# Side-chain changes in a nanobody against RaiA

The starting design is a 121-residue nanobody modelled against the strands and an adjoining helix of RaiA, a ribosome-associated translation inhibitor from Flavobacteriaceae. All structures and binding effects described here are computed predictions, not measurements.

Target sequence: MEAIFEFVQLDKSENLESFTQKKLNKLENKYNWIVRANVFFKRDENQKPDGYICEIKLSVPGPEIFAQSNENSFEAAIAQTVSDLERQCSKRKAKMTSH

Starting nanobody: EVQLVESGGGLVQPGGSLRLSCAASGSISNIRFKAWYRQAPGKGRELVAGILLRGSTHYADSVKGRFTISRDNAKNTLYLQMNSLRPEDTAVYYCAFGEKGIPDEDDFKYWGQGTLVTVSS

Co-folded model of the target and the binder:
Amino acid sequence: MEAIFEFVQLDKSENLESFTQKKLNKLENKYNWIVRANVFFKRDENQKPDGYICEIKLSVPGPEIFAQSNENSFEAAIAQTVSDLERQCSKRKAKMTSH
Amino acid sequence: EVQLVESGGGLVQPGGSLRLSCAASGSISNIRFKAWYRQAPGKGRELVAGILLRGSTHYADSVKGRFTISRDNAKNTLYLQMNSLRPEDTAVYYCAFGEKGIPDEDDFKYWGQGTLVTVSS
């Protein structure tokens, strides 16, 4: 799946991009109607030990699907955000097939 | 415990404007998503606009360019500026606060009682 990454006031991290991309590709394998993902990373140092923020917006048929997580590492925020996206994708798929 | 009270609804002509307010009381430190939902008669609730923890905004396609969500953290207040109102915007508007950063109404813990907006010629 095409993913567009933005590091808000952060240095780009190929490791975080690769970690996120793998999870998004796995999500697309289950939900092949996902068009694109926009991924944001932000650090809020005022929220220690948390403040590692991941936000992902999915371009999909119908209303946009999005999730944001604030955790104690970027990897934890990515995992939680993708888990929240999958739950929403599952509900959307059920609506698409319940006619 | 959080309580939400909406205000600013009313009757307005097509093309008019209204500003909705949502006053929050209680501790909101765990709130990750603040949103406006609406429910037209005989229909389900739908997300109108939301603002995430760090200020990212999301709008339903039907309201993009006409509605603006904003917040005042010092006053614990959420706003919805509604411009270029149309008859199809007629609904009860609900303020909702969620502890997750997702637009799923099943995950919202706190809801206001609603404020009626009627757009009628």

Numbering runs sequentially along each chain, without an antibody scheme. The binder's Phe33, Leu47, Leu52, His58 and Pro103 gather around Phe66 on a target strand. Its CDR2 hydrogen-bonds to target Glu55, Glu64 and Gln68, while CDR3 reaches the target's helix at Asp84, Gln88 and Lys91. Each mutant is made from, and compared with, the current lead, the best design so far.

## CDR3 between strand and helix

A useful mutant should at least match the current lead. Does Pro103→Ile with Asp104→Tyr, both in CDR3, clear that bar?

Result: No, it is predicted to fall far short. Pro103 rests on target Phe66 and Gln88, and Asp104 forms a salt bridge with target Lys91. The mutant cannot be placed reliably. Losing the ring's rigidity, the charge or both could be responsible.

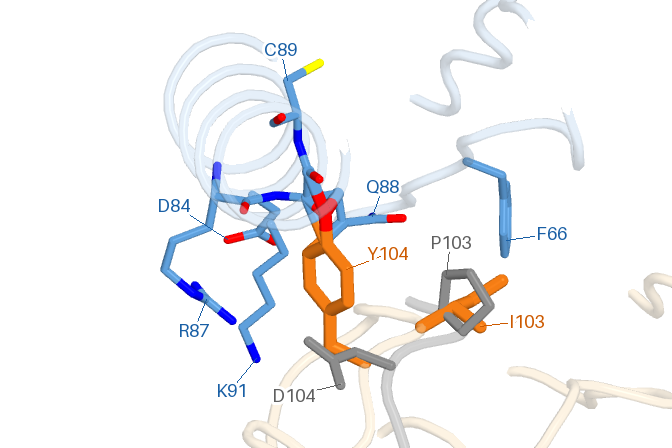
Pro103→Ile and Asp104→Tyr near target Phe66, Gln88 and Lys91, with old side chains gray, new ones orange and target residues blue. Only one of the repeated predictions is pictured each time, with dashes for its possible hydrogen bonds; the text goes by what most predictions agree on, which may be fewer bonds.

Should we expect Pro103→Val alone to leave binding intact, or change it?

Result: The prediction is a change for the worse. No dependable pose replaces the contacts with target Phe66 and Gln88. Valine is similarly small and nonpolar, which suggests that proline's hold on the backbone matters.

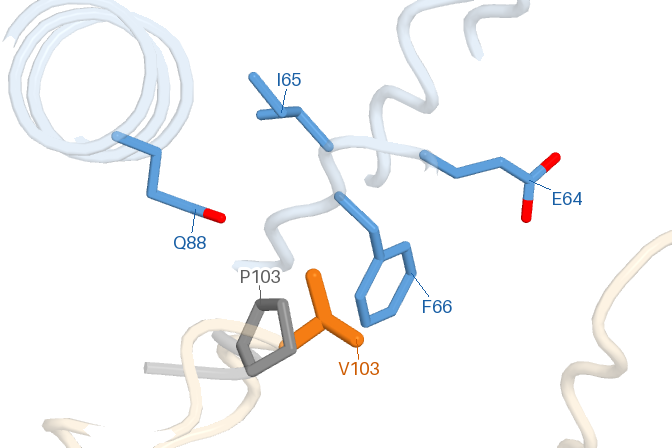
Pro103→Val with target Phe66 and Gln88.

## CDR2 on the target's strands

What happens to binding with Thr57→Leu in CDR2?

Result: It likely stays put. Threonine only grazes target Lys57, and leucine finds no lasting partner, so the added hydrocarbon apparently has nothing to cover.

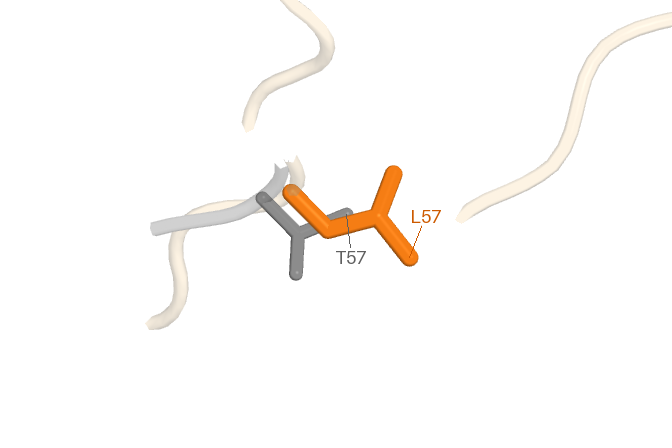
Thr57→Leu, with no target residue near enough to be drawn.

Does Arg54→Asp in CDR2 bring about stronger binding?

Result: Yes, stronger binding is predicted. Arginine merely brushes target Lys42 and Gln68, whereas aspartate forms a salt bridge with the first and a hydrogen bond with the second. Binder Ser56 and His58 gain hydrogen bonds to target Lys42 and Glu55, respectively.

Matching the lysine's charge seems to outweigh the costs: Asp54 lies near the like-charged target Glu55, binder Leu52 loses target Glu55 and Phe66, and binder Leu53 gives up its backbone bond to target Gln68. This mutant becomes the current lead.

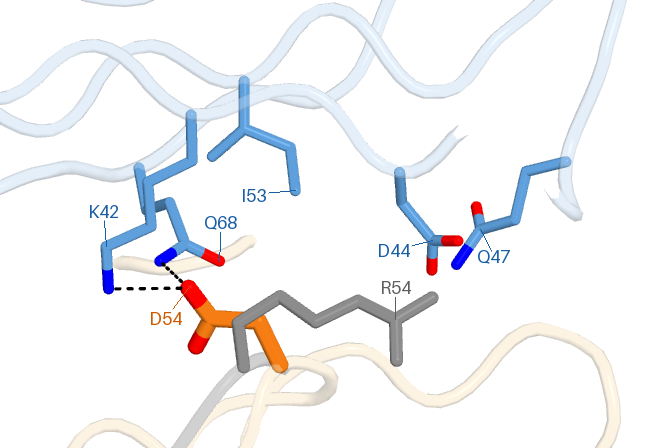
Arg54→Asp with target Lys42 and Gln68.

Is Leu52→Phe with Thr57→Glu, both in CDR2, expected to enhance or reduce affinity?

Result: It is expected to enhance it. Leu52 now reaches only target Gln68, but the broader phenylalanine spans Glu55, Phe66 and Gln68. Binder Ser56 shifts its hydrogen bond from target Lys42 to Glu55. Glu57 makes no persistent contact, so the ring is the likelier contributor, though this pair cannot establish that. Both mutations are carried forward.

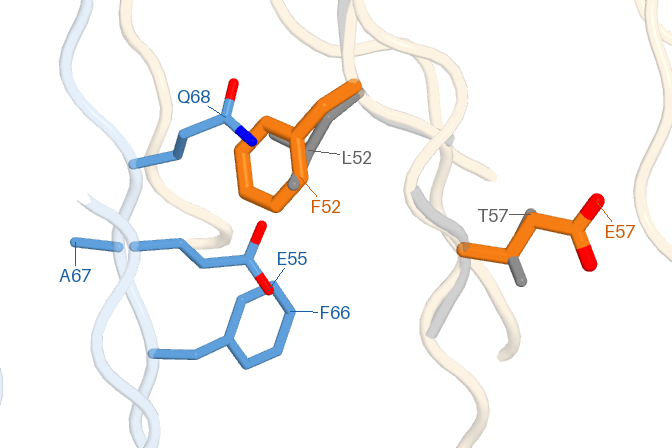
Leu52→Phe and Thr57→Glu with target Glu55, Phe66 and Gln68.

## Across the strands and helix

With Asp104→Glu in CDR3, does the mutant bind more tightly than the current lead?

Result: No, about as tightly in the prediction. The longer acid keeps the salt bridge to target Lys91 while leaning on Gln88 instead, and binder Ile102 trades target Ala67 for Gln88. Either length seems acceptable with the charge preserved. Asp104 stays.

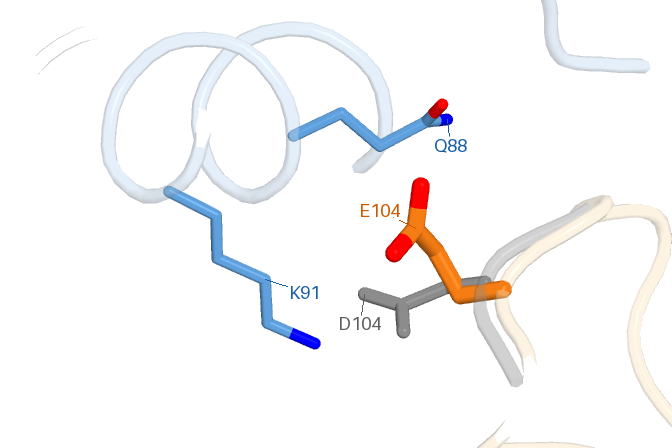
Asp104→Glu with target Gln88 and Lys91.

Does the CDR2 pair Asp54→Phe and His58→Phe at least equal the current lead?

Result: No, its predicted binding is far poorer, with no trustworthy pose. Asp54 bonds to target Lys42 and Gln68, while His58 hydrogen-bonds to target Glu55 and lies against Lys57 and Phe66. Phenylalanine can supply none of those polar bonds, though the blame cannot be divided.

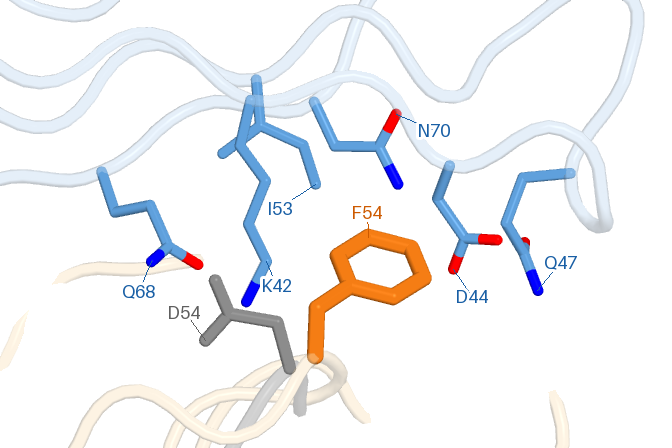
Asp54→Phe with target Lys42 and Gln68.

Should Gly101→Phe in CDR3 preserve binding or alter it?

Result: It should alter it for the worse, by the prediction. The backbone-to-backbone hydrogen bond with target Gln68 survives, and the ring adds contact with Gln68 and Asn70. These contacts do not explain the decline; the loop may need a shape that glycine adopts more easily.

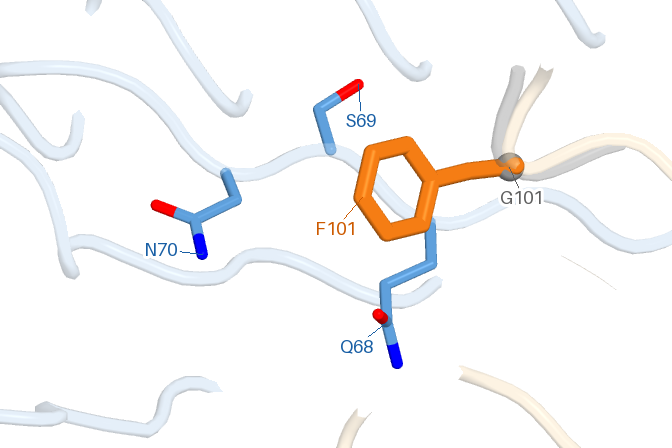
Gly101→Phe with target Gln68, Ser69 and Asn70.

What becomes of binding with Phe52→Tyr in CDR2 and Ile102→Lys in CDR3?

Result: It likely drops sharply, and the pose becomes uncertain. The pair puts a hydroxyl on the ring covering target Phe66, and a long, charged chain where isoleucine meets target Ala67 and Asp84. Either could be hard to accommodate.

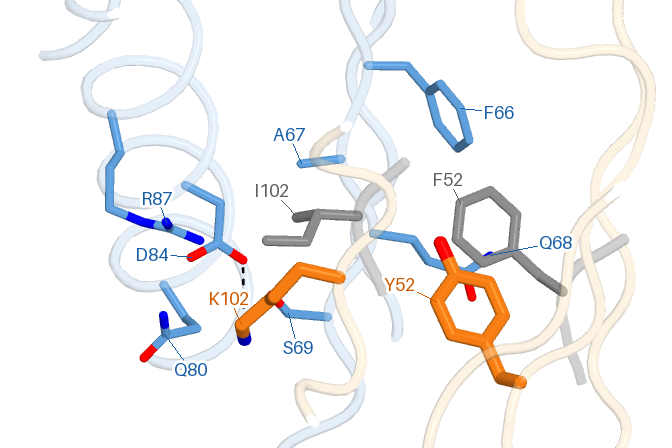
Phe52→Tyr and Ile102→Lys with target Phe66, Ala67, Gln68 and Asp84.

Does Phe52→Leu with the CDR3 mutation Asp106→Leu strengthen binding?

Result: No, predicted binding weakens greatly. Leu52 keeps target Gln68 but loses Glu55 and Phe66. Leu106 only skims target Lys91, where aspartate forms a salt bridge. The loss plausibly reflects weaker contact with both strands and helix.

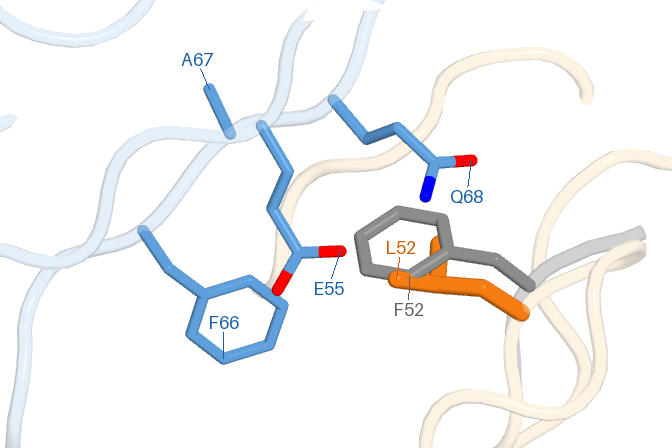
Phe52→Leu with target Glu55, Phe66 and Gln68.

Should Phe52→Met with Asp104→Arg raise or lower affinity?

Result: It is expected to lower it greatly, leaving no well-defined placement. Methionine replaces the flat ring on the target's strands with a flexible chain, and arginine brings positive charge to the position that pairs with target Lys91. Both are plausible causes.

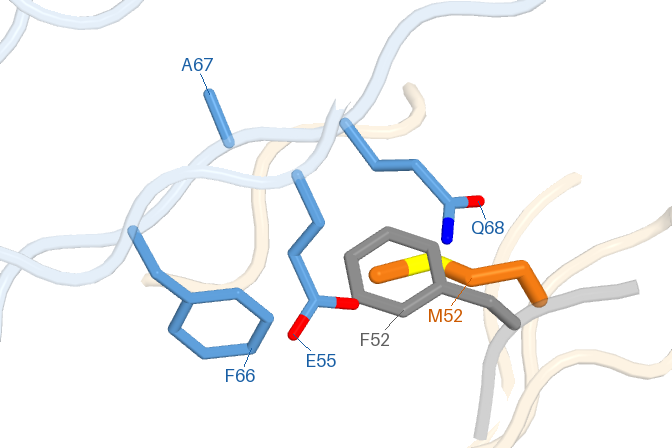
Phe52→Met with target Glu55, Phe66 and Gln68.

Does the Ile102→Thr mutant hold the target more tightly?

Result: Yes, more tightly in the model. Isoleucine touches target Ala67 and Asp84, while threonine keeps only Asp84. A smaller, polar side chain may suit this acidic neighbor, but no new hydrogen bond appears to account for the gain. Thr102 joins the current lead.

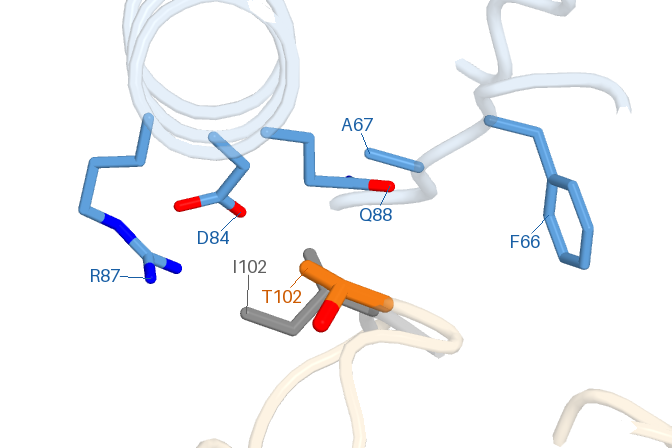
Ile102→Thr with target Ala67 and Asp84.

## Around the target's Phe66 and Gln68

Can Phe52→Arg with Gly101→Arg match the current lead?

Result: No, it is predicted to fall far below it, and no convincing complex emerges. Phe52 lies across target Glu55, Phe66 and Gln68, and Gly101 bonds to the backbone of that same Gln68. Two long, charged side chains may crowd this close approach.

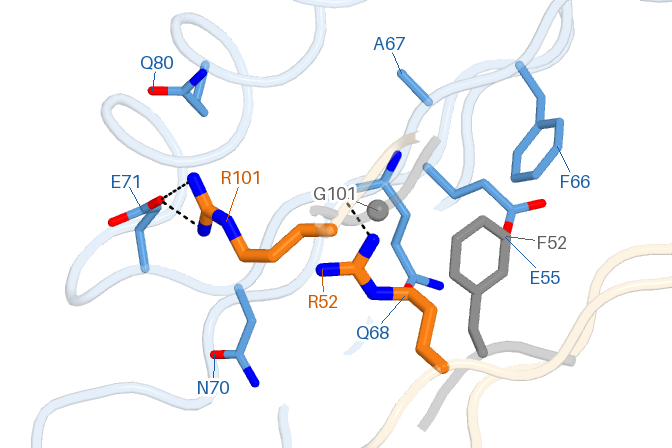
Phe52→Arg and Gly101→Arg with target Glu55, Phe66, Gln68 and Asn70.

Should we expect Phe52→Lys with Lys100→Asp in CDR3 to leave binding unchanged?

Result: No, a large change for the worse is predicted, with no settled pose. Lys100 sits near the like-charged target Arg87, so an acid there looks reasonable. Losing the Phe52 ring may overwhelm any benefit, but the value of Asp100 alone remains unknown.

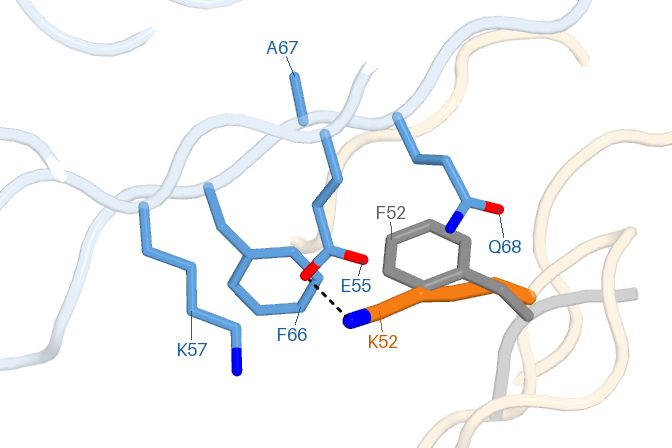
Phe52→Lys with target Glu55, Phe66 and Gln68.

How does binding respond to Phe52→Leu with Asp104→Glu?

Result: It likely goes far down. Leu52 again retains only target Gln68, and binder Leu47 also loses target Phe66. Glu104 keeps the bridge to target Lys91 and touches Gln88, while binder Thr102 picks up target Ala67. Because Asp104→Glu alone is about neutral in an earlier lead, the missing ring is the probable cause.

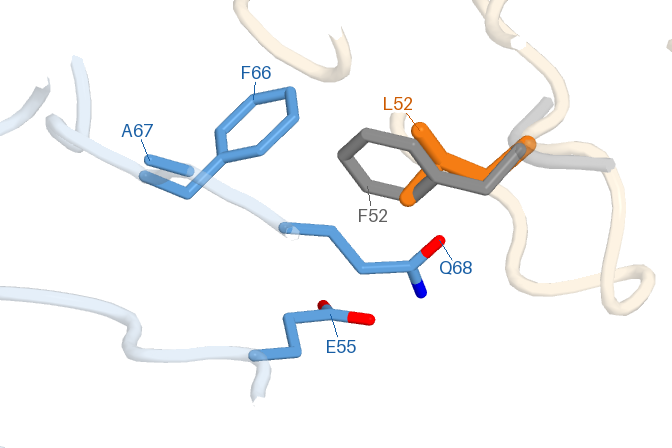
Phe52→Leu with target Glu55, Phe66, Ala67 and Gln68.

Does Phe33→Tyr in CDR1 with Pro103→Ile produce stronger binding?

Result: No, much weaker binding is predicted. Ile103 still meets target Phe66, as proline does, but Tyr33 hardly reaches it, and binder Phe52 loses target Glu55. The binder gains hydrogen bonds from Ser56 to target Lys42 and from Thr102 to target Gln88, which Asp104 also touches. These apparently cannot offset a disturbed cluster around Phe66 or the loss of proline's rigidity.

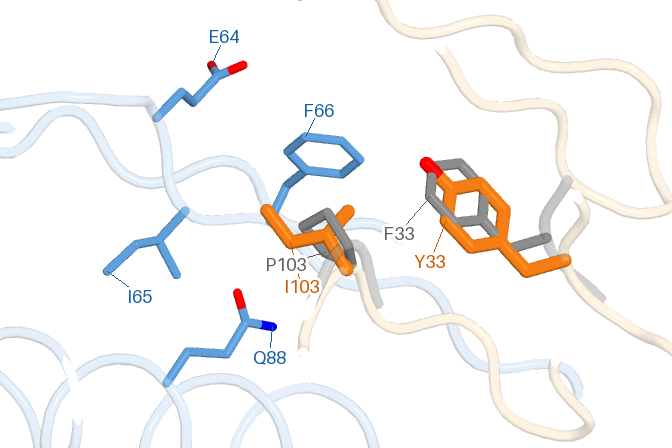
Phe33→Tyr and Pro103→Ile with target Phe66 and Gln88.

## The rim of the interface

Is Asp106→Phe expected to help or hurt affinity?

Result: It is expected to hurt. The salt bridge to target Lys91 disappears and the ring finds no stable partner, although binder Pro103 gains contact with target Gln88. The charge at binder position 106 thus seems useful even with Asp104 present.

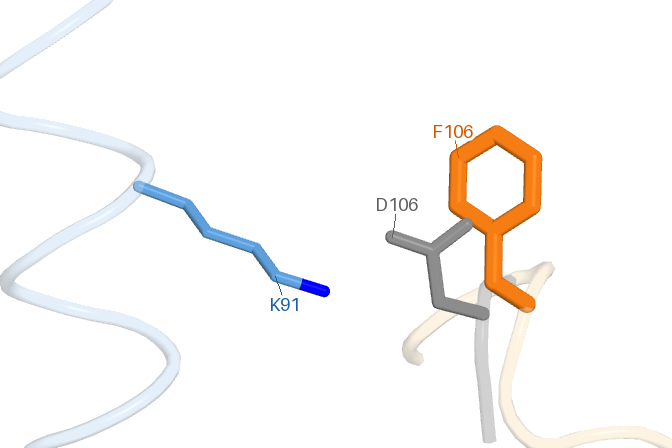
Asp106→Phe with target Lys91.

Does Asp54→Tyr with Gly101→Ala give a tighter binder?

Result: No, a far looser one by prediction. Tyr54 lies against target Lys42 and Ile53 but forfeits the salt bridge and the hydrogen bond to target Gln68. Ala101 keeps its backbone bond and adds contact with Gln68. Binder Lys100 gains a bridge to target Asp84, and Pro103 touches target Gln88. Those gains seem insufficient to replace the acid, the glycine or both.

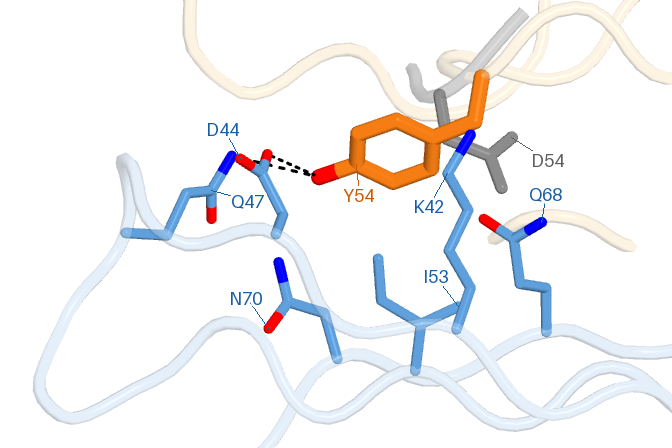
Asp54→Tyr with target Lys42, Ile53 and Gln68.

Does Leu53→Arg in CDR2 with Phe108→Met in CDR3 meet the standard of the current lead?

Result: Yes, and it is predicted to surpass it. Leu53 only glances off target Gln47, and Arg53, Phe108 and Met108 all lack sustained target contact. The contacts therefore leave the gain unexplained, and neither mutation can claim it alone. Both are kept.

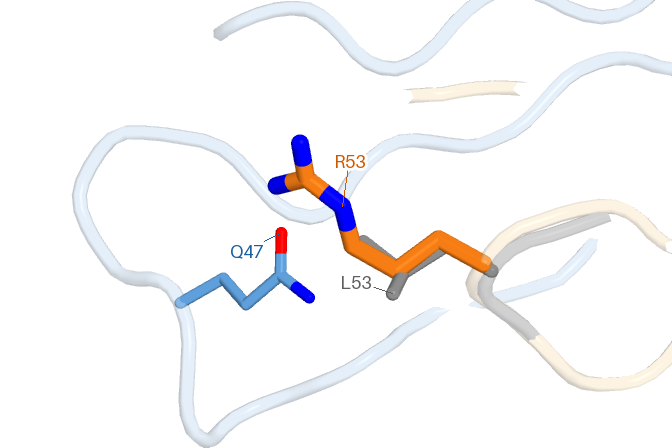
Leu53→Arg with target Gln47.

## What the target asks of a binder

This last mutant is the best design overall, with a confidently modelled interface and predicted binding far better than the start. It carries Leu52→Phe, Leu53→Arg, Arg54→Asp, Thr57→Glu, Ile102→Thr and Phe108→Met.

Final nanobody: EVQLVESGGGLVQPGGSLRLSCAASGSISNIRFKAWYRQAPGKGRELVAGIFRDGSEHYADSVKGRFTISRDNAKNTLYLQMNSLRPEDTAVYYCAFGEKGTPDEDDMKYWGQGTLVTVSS

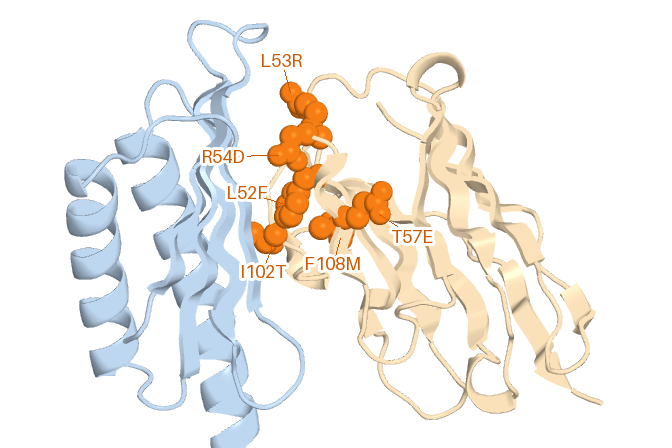
The final complex, with the target pale blue, the binder pale orange and side chains that differ from the start shown as orange spheres.

On the strands, the predictions favor surrounding target Phe66 with the binder's Phe33, Leu47, Phe52, His58 and Pro103. The ring at 52 has the most support, although every replacement of it comes with a second mutation. Beside this cluster, they favor an acid at binder position 54 facing target Lys42, and glycine at 101 against the backbone of target Gln68. Binder position 57 appears tolerant.

On the helix, they favor a small, polar threonine at binder position 102 beside target Asp84, and acids at 104 and 106 for target Lys91, with aspartate or glutamate serving at 104. The final model also pairs binder Asp107 with target Arg87 and binder Arg32 with target Glu71, though no mutant tests either pair.

The predictions argue against giving up Phe52 or Pro103, adding bulk at Gly101, and trading the binder's salt-bridging acids for hydrophobic side chains, even where the replacement touches more of the target.